# Designing a minibinder for pyridoxamine 5'-phosphate oxidase

The target is pyridoxamine 5'-phosphate oxidase from an Acidimicrobiia bacterium.

Target sequence: MATIDDVRTLLSSETGLVTASVIGSDARPVLTVVNAGVIEHPLTGDPCVGFVAVGGSRKLDHLRRDPHLSILVRRGWRWVAAEGPVDLIGPDDASSAMGQHEILGLIRSIYSAAGGQHDNWEEFDRVMAEERRCAVLLAPRRIYTNPNRPV

Starting binder: NKYSEEGLEEFLDAVIELVREKGMTLEEARKKLKEYAKKAGLKLEEVMDKMREVQVKKVQEEKAKQ

Here is the predicted structure of the unmutated complex.
Amino acid sequence: MATIDDVRTLLSSETGLVTASVIGSDARPVLTVVNAGVIEHPLTGDPCVGFVAVGGSRKLDHLRRDPHLSILVRRGWRWVAAEGPVDLIGPDDASSAMGQHEILGLIRSIYSAAGGQHDNWEEFDRVMAEERRCAVLLAPRRIYTNPNRPV
Amino acid sequence: NKYSEEGLEEFLDAVIELVREKGMTLEEARKKLKEYAKKAGLKLEEVMDKMREVQVKKVQEEKAKQ
Repeated sequence: MATIDDVRTLLSSETGLVTASVIGSDARPVLTVVNAGVIEHPLTGDPCVGFVAVGGSRKLDHLRRDPHLSILVRRGWRWVAAEGPVDLIGPDDASSAMGQHEILGLIRSIYSAAGGQHDNWEEFDRVMAEERRCAVLLAPRRIYTNPNRPV
Repeated sequence: NKYSEEGLEEFLDAVIELVREKGMTLEEARKKLKEYAKKAGLKLEEVMDKMREVQVKKVQEEKAKQ
């Protein structure tokens, strides 16, 4: 039985690169690659998969309309997928002057969990704020793997 | 009764507004959501599902104004 720890392990070996699928406006899947990591959900405390989207991106518009996400991370024939609802936390989805510091902290934690390294966190925060970056948090309802090559 | 679906939606509407408009921190929002779930006899994930539903409604309402 696949777990969130299997997701974390395979993400780590693949530098946090996942295929993400959102539901497009025509009800067809829209696929992109994102850099994701496993973090503690800021509202529930449960493990979730997070990535950081550029403000104004179409994937955010799709997720605002229909907040469901599927992801897949693979290394050859070894793969794990997670599916579930999404929470969006960013300047265009949850904001105030008092809340911005916490949003930036969440974004740092996702970046680090996705394997990111940075030697100037103050500059990192400025860029994330300028780009109106949004934390996209997948709360996994189902985690599954290749039955022939379990992770 | 006061923990009806309408009451939960009203509560969540208020929390979303506080976070988005009035400077409520994510930590304080977490506390309010957990407290409500405990008092209502709901799982926290059920409260989160309703919050996601409320946010989708707000997006739809915002588009209708444009």

Nothing here comes from measurement: every structure and every effect on binding is a prediction.

## The second helix and the target's edge

Would the binder mutation Arg30Glu tighten or loosen the grip on the target? Loosen it greatly, by prediction, so the starting design remains the incumbent, the best so far. Arg30, in the binder's second helix, forms a salt bridge with target Glu40 and leans on target Leu43. With glutamate there, no reliable complex emerges, plausibly because one negative charge now faces another.

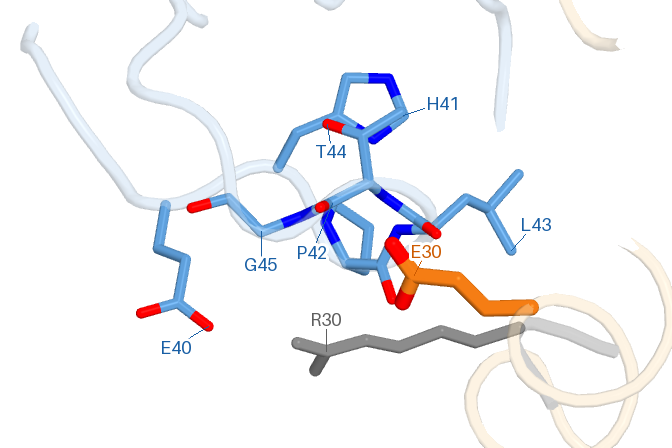
Arg30Glu overlaid on the earlier pose near target Glu40 and Leu43, with the old side chain gray, the new one orange and target residues blue. Here and below, any dashes link polar atoms that lie close in one sampled model; the description keeps to bonds found in a majority of the models.

How would you characterise the impact of Arg20His with Arg52Leu on the bound state? It is predicted to be strongly destabilised, with no dependable pose. The binder's Arg20, in the first helix, only grazes the target loop from Asp93 to Ser96. Its Arg52, in the third helix, rests on target Pro85 and pairs with Asp87. Losing that salt bridge is the likelier cause, though this candidate cannot separate the mutations.

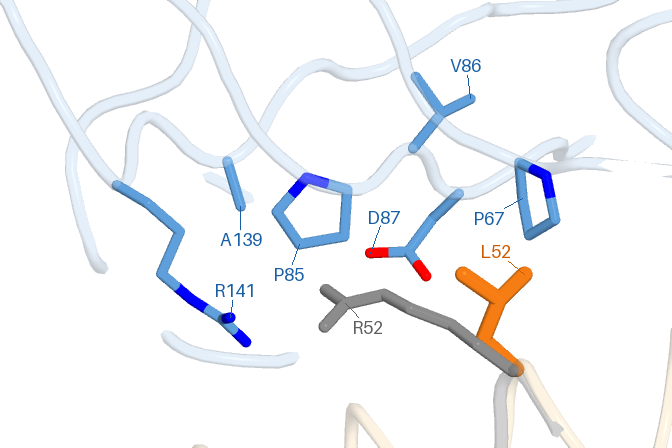
Arg52Leu overlaid on the earlier pose, with target Pro85, Asp87 and Arg141.

Imagine a binder that differs from the incumbent only by Thr25Val and Leu26Phe. How would its affinity compare? Predicted affinity is roughly unchanged, and the incumbent stays. Valine keeps the contact that this binder loop position makes with target Glu102. Phenylalanine, in the second helix, retains leucine's contact with target Ile89, also reaches Pro42, Met98, Glu102 and Leu106, and hydrogen-bonds to Glu102 through its backbone. Binder Val19 and Met24 gain contacts too, yet the broader footprint brings no clear benefit.

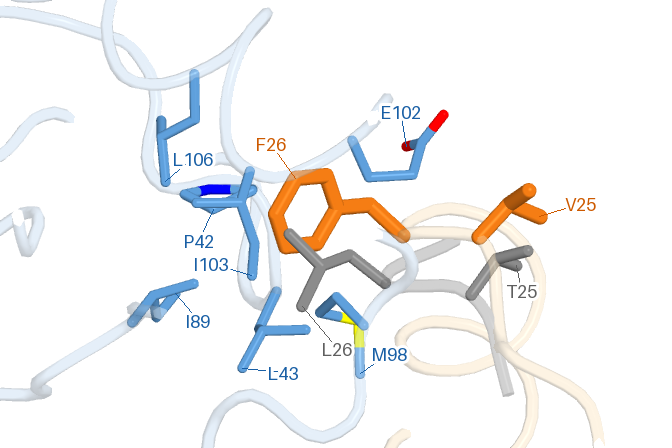
Thr25Val and Leu26Phe beside target Pro42, Ile89, Met98, Glu102 and Leu106.

Would Lys39Asn strengthen or weaken the grip? Strengthen it, according to the model, and this candidate becomes the incumbent. Neither residue at this position in the binder's second helix makes steady contact with the target, so the contacts do not explain the gain.

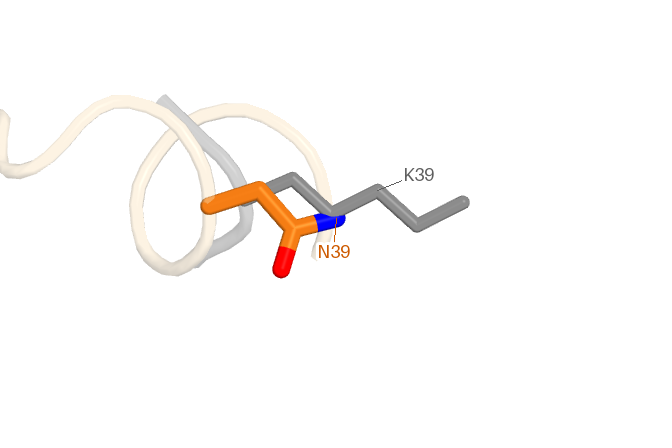
Lys39Asn, with no target residue near enough to be drawn.

## Around target Asp87 and Leu43

What does Arg52Ala do to the bound state? It is computed to destabilise it severely, leaving no trustworthy pose. Alanine has neither the charge to pair with target Asp87 nor arginine's long stem to cover Pro85. The arginine therefore seems valuable despite lying near the target's like-charged Arg141.

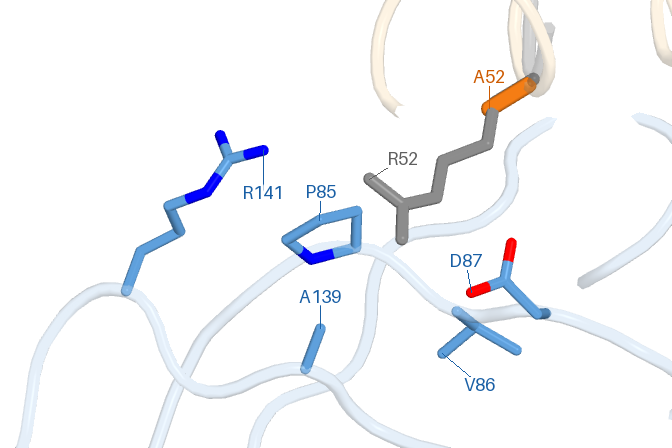
Arg52Ala overlaid on the earlier pose, with target Pro85, Asp87 and Arg141.

Suppose the only change is Arg52Asn. How would affinity compare? It is expected to be far lower, again without a credible complex. Asparagine can donate hydrogen bonds, but it is short and neutral. Polarity alone apparently cannot replace the salt bridge to target Asp87.

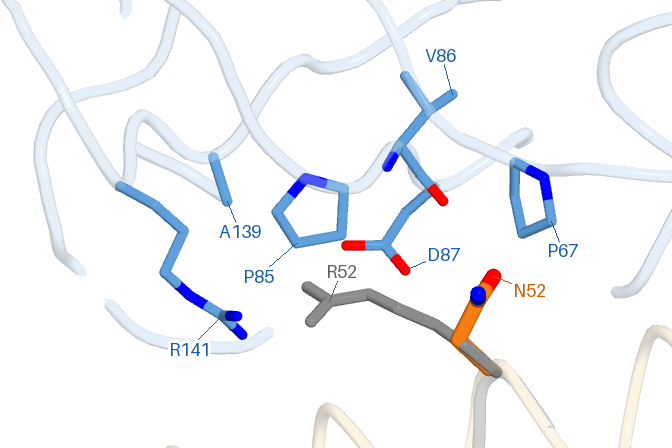
Arg52Asn overlaid on the earlier pose, with target Pro67, Pro85 and Asp87.

Would Arg52Tyr tighten or loosen the grip? The prediction is a much looser grip and no settled pose. An aromatic ring could in principle cover target Pro85, but it offers Asp87 no positive partner. Bulk does not seem to be enough either.

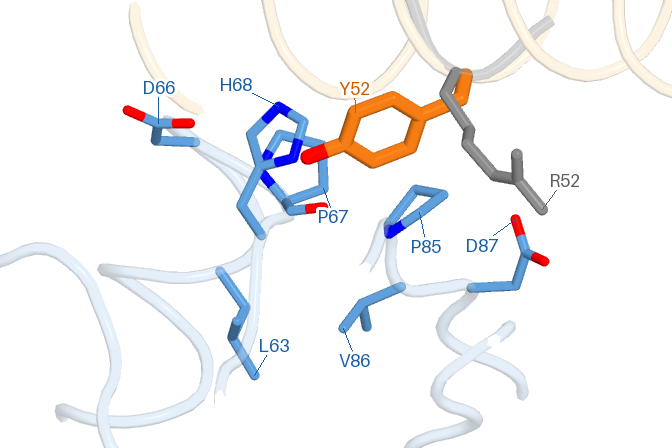
Arg52Tyr overlaid on the earlier pose, with target Pro67, His68, Pro85 and Asp87.

How would you describe the effect of Leu33Asn on the bound state? It is strongly destabilised in the model. Both residues, in the binder's second helix, only brush target Leu43. Binder Arg30 gains a hydrogen bond to the backbone of target His41, while binder Leu26 loses the packing and backbone hydrogen bond it has with target Glu102 in the incumbent. Perhaps leucine holds this helix in position in a way that a polar residue cannot.

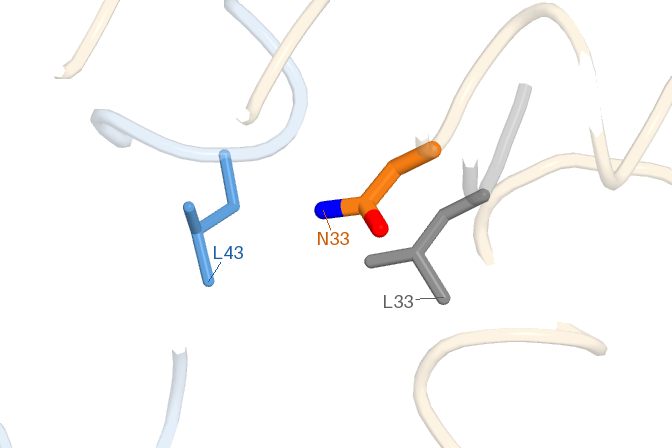
Leu33Asn next to target Leu43.

Picture the incumbent with Arg52Glu alone. Where would its affinity fall? Far below the incumbent's, by prediction, and no reliable pose is found. Glutamate might seem a match for target Arg141, but it replaces the partner of target Asp87 with a like charge. Together, the substitutions here suggest that this site needs a long, positive side chain.

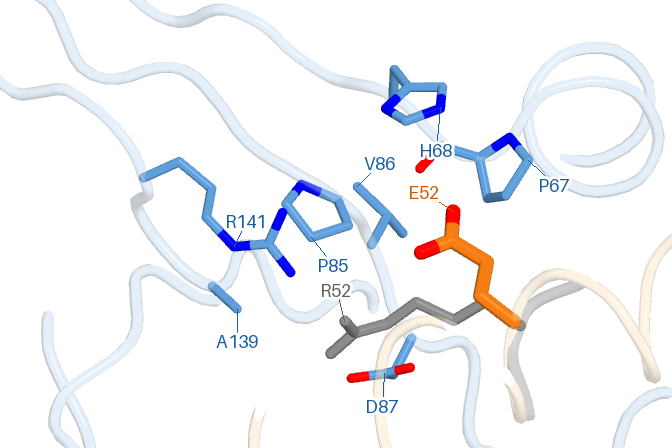
Arg52Glu overlaid on the earlier pose, with target Pro85, Asp87 and Arg141.

## Target Thr44 and the surrounding surface

Would Lys34Thr with Asp49Glu tighten or loosen the grip? Loosen it, the model says. Lys34, in the binder's second helix, hydrogen-bonds to the backbone of target Thr44, whereas the shorter threonine makes no steady contact. In the third helix, Glu49 preserves the salt bridge that Asp49 makes with target Arg141. The lost hydrogen bond is the more visible explanation, but either mutation could contribute.

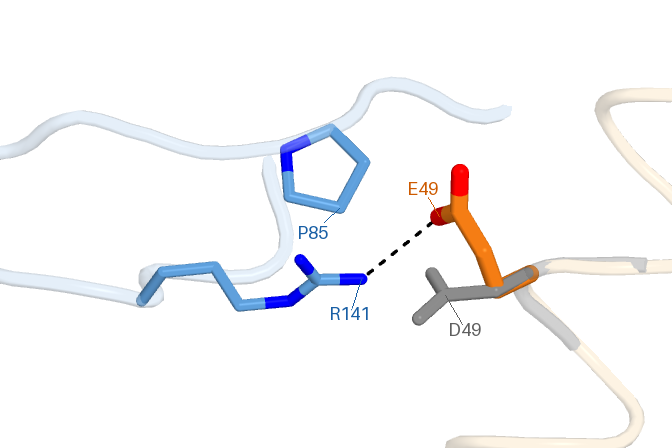
Asp49Glu beside target Pro85 and Arg141.

How does the bound state respond to Met48Ile with Lys63Leu? It is predicted to be greatly destabilised, with no convincing pose. Both sit in the binder's third helix, where Met48 lies against target Leu43 and Thr44 and Lys63 has no steady partner. Branched isoleucine may fit that loop less well than flexible methionine, although the pair leaves the cause open.

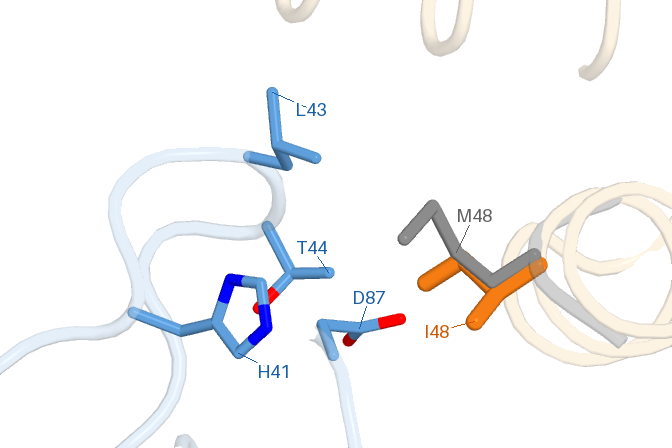
Met48Ile overlaid on the earlier pose, with target His41, Leu43, Thr44 and Asp87.

Imagine changing only Gly23Gln and Lys34Gln. How would affinity compare? Computed affinity is much lower, and the pose becomes unreliable. Binder Gly23 makes no steady target contact, but glycine may allow its loop a turn that glutamine resists. Replacing Lys34 also removes the charged group that reaches the backbone of target Thr44. Either change could be responsible.

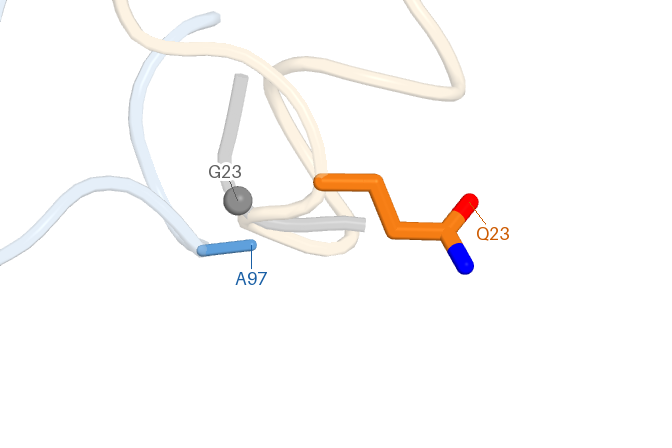
Gly23Gln overlaid on the earlier pose, near target Ala97.

Would Lys34Arg with Arg52Ala firm up or relax the grip? It is predicted to relax it drastically, leaving no dependable complex. Arginine keeps a positive charge where lysine meets target Thr44, but the salt bridge to target Asp87 is gone. Arg52Ala does comparable damage alone, so we learn only that Lys34Arg does not rescue it.

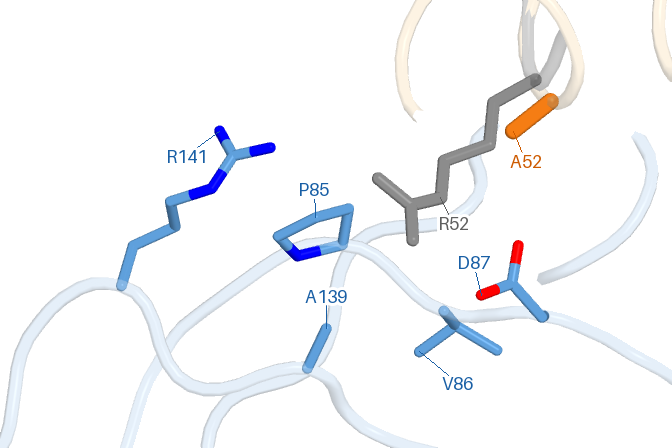
Arg52Ala, from the paired candidate, overlaid on the earlier pose with target Pro85, Asp87 and Arg141.

How would you characterise the impact of Leu44Val on the bound state? The modelled complex is destabilised. Valine, in the binder's third helix, still touches target Thr44, but binder Met48 loses target Leu43 and binder Leu26 loses target Glu102. New contacts from binder Ile16, Val19 and Arg30 to target Ser95, Ala97 and Pro42, respectively, do not compensate. The shorter side chain probably lets the binder settle differently.

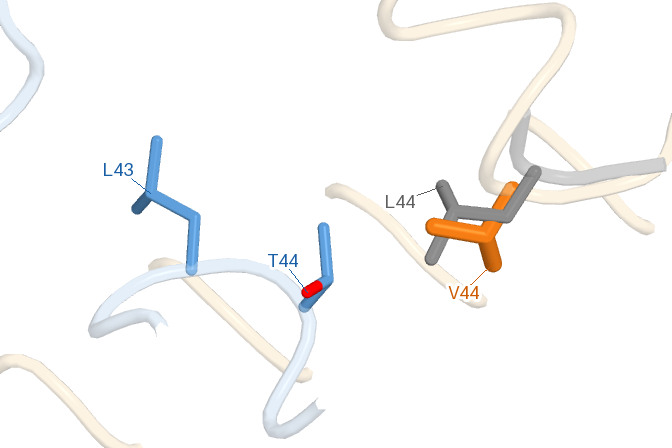
Leu44Val against target Leu43 and Thr44.

## Target Leu43 and the rim

Consider a binder differing from the incumbent only by Arg30Ser and Val59Ala. How would its affinity compare? Predicted affinity is higher, and this candidate takes over as incumbent. Serine gives up the salt bridge to target Glu40, but stays against target Leu43 and hydrogen-bonds to its backbone. Ala59, in the third helix, only skims target Arg64, which valine rested against. The new hydrogen bond may explain the gain, though neither mutation is tested alone. The Glu40 salt bridge is evidently dispensable here.

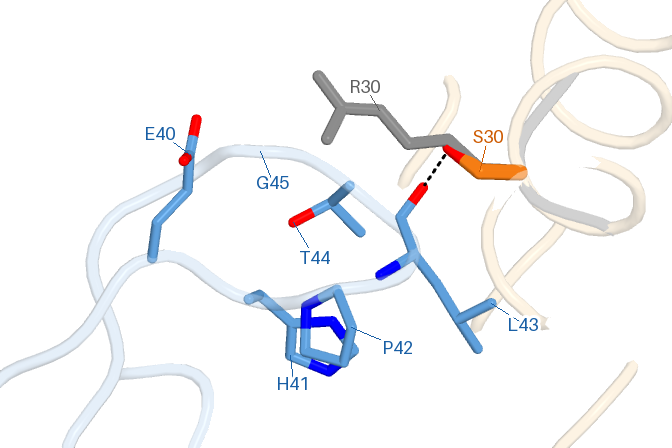
Arg30Ser beside target Glu40, Pro42 and Leu43.

Would Ala14Glu with Met51Leu tighten or loosen the grip? Likely neither, by prediction, so the incumbent stands. Position 14, in the binder's first helix, has no steady target contact before or after. In the third helix, leucine gives up methionine's faint touch on target Leu43, while binder Thr25 picks up a contact with target Glu102. These peripheral changes seem to matter little.

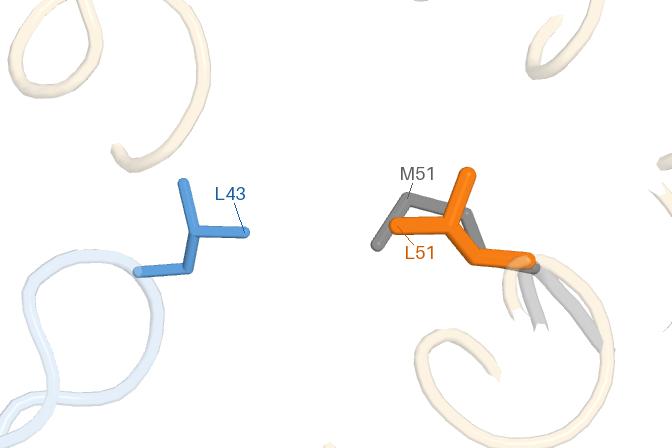
Met51Leu near target Leu43.

What happens to the bound state with Arg20Met and Ser30Ile? It is expected to be heavily destabilised, and no reliable pose remains. Binder Arg20 only grazes target Asp93, Ser95 and Ser96. Isoleucine lacks serine's hydroxyl for bonding to the backbone of target Leu43, and may crowd that loop. Arg20 is never changed alone, however, so its contribution is unresolved.

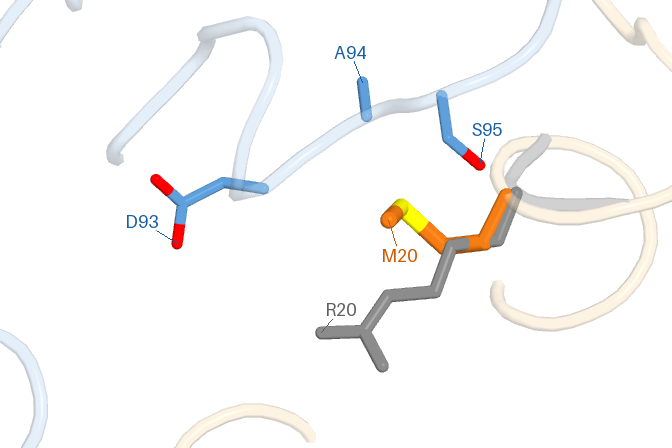
Arg20Met overlaid on the earlier pose, with target Asp93, Ala94 and Ser95.

## What the target wants

The best design carries Arg30Ser, Lys39Asn and Val59Ala. It is predicted to bind far better than the starting design, with a confidently modelled interface.

Final binder: NKYSEEGLEEFLDAVIELVREKGMTLEEASKKLKEYAKNAGLKLEEVMDKMREVQVKKAQEEKAKQ

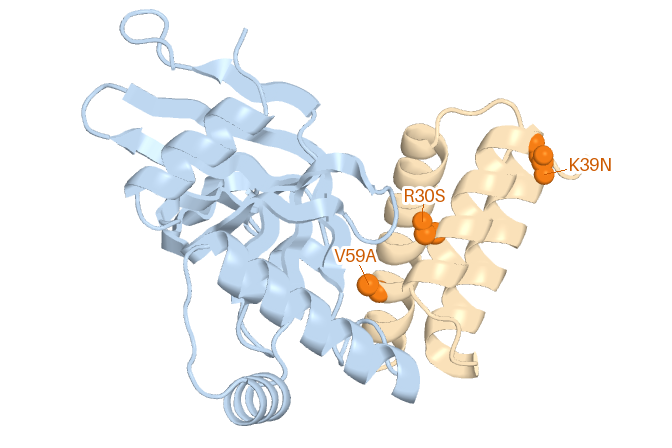
The final complex, with the target pale blue, the binder pale orange and the side chains that differ from the start as orange spheres.

The predictions most clearly favor arginine at binder position 52, covering target Pro85 and pairing with Asp87. Small, polar, aromatic and acidic replacements all fare much worse. Nearby, the best design keeps acidic Glu45 and Asp49 facing target Arg141, and Val56 against target Pro67.

Around target Leu43 and Thr44, the predictions favor the binder's hydrophobic Leu33, Leu44 and Met48, with Lys34 alongside, though the evidence for the last two comes from paired mutations. Binder Leu26 bridges target Pro42, Leu43, Ile89 and Glu102, and phenylalanine there, tried with Thr25Val, adds no clear advantage. At binder position 30, the favored candidate has a small serine that bonds to the target backbone. It also retains Asn39, whose benefit the contacts leave unexplained.

The predictions argue against glutamate at binder position 30, asparagine at 33, valine at 44 and any of the tested replacements for Arg52. Extra contacts alone are no guarantee of tighter predicted binding.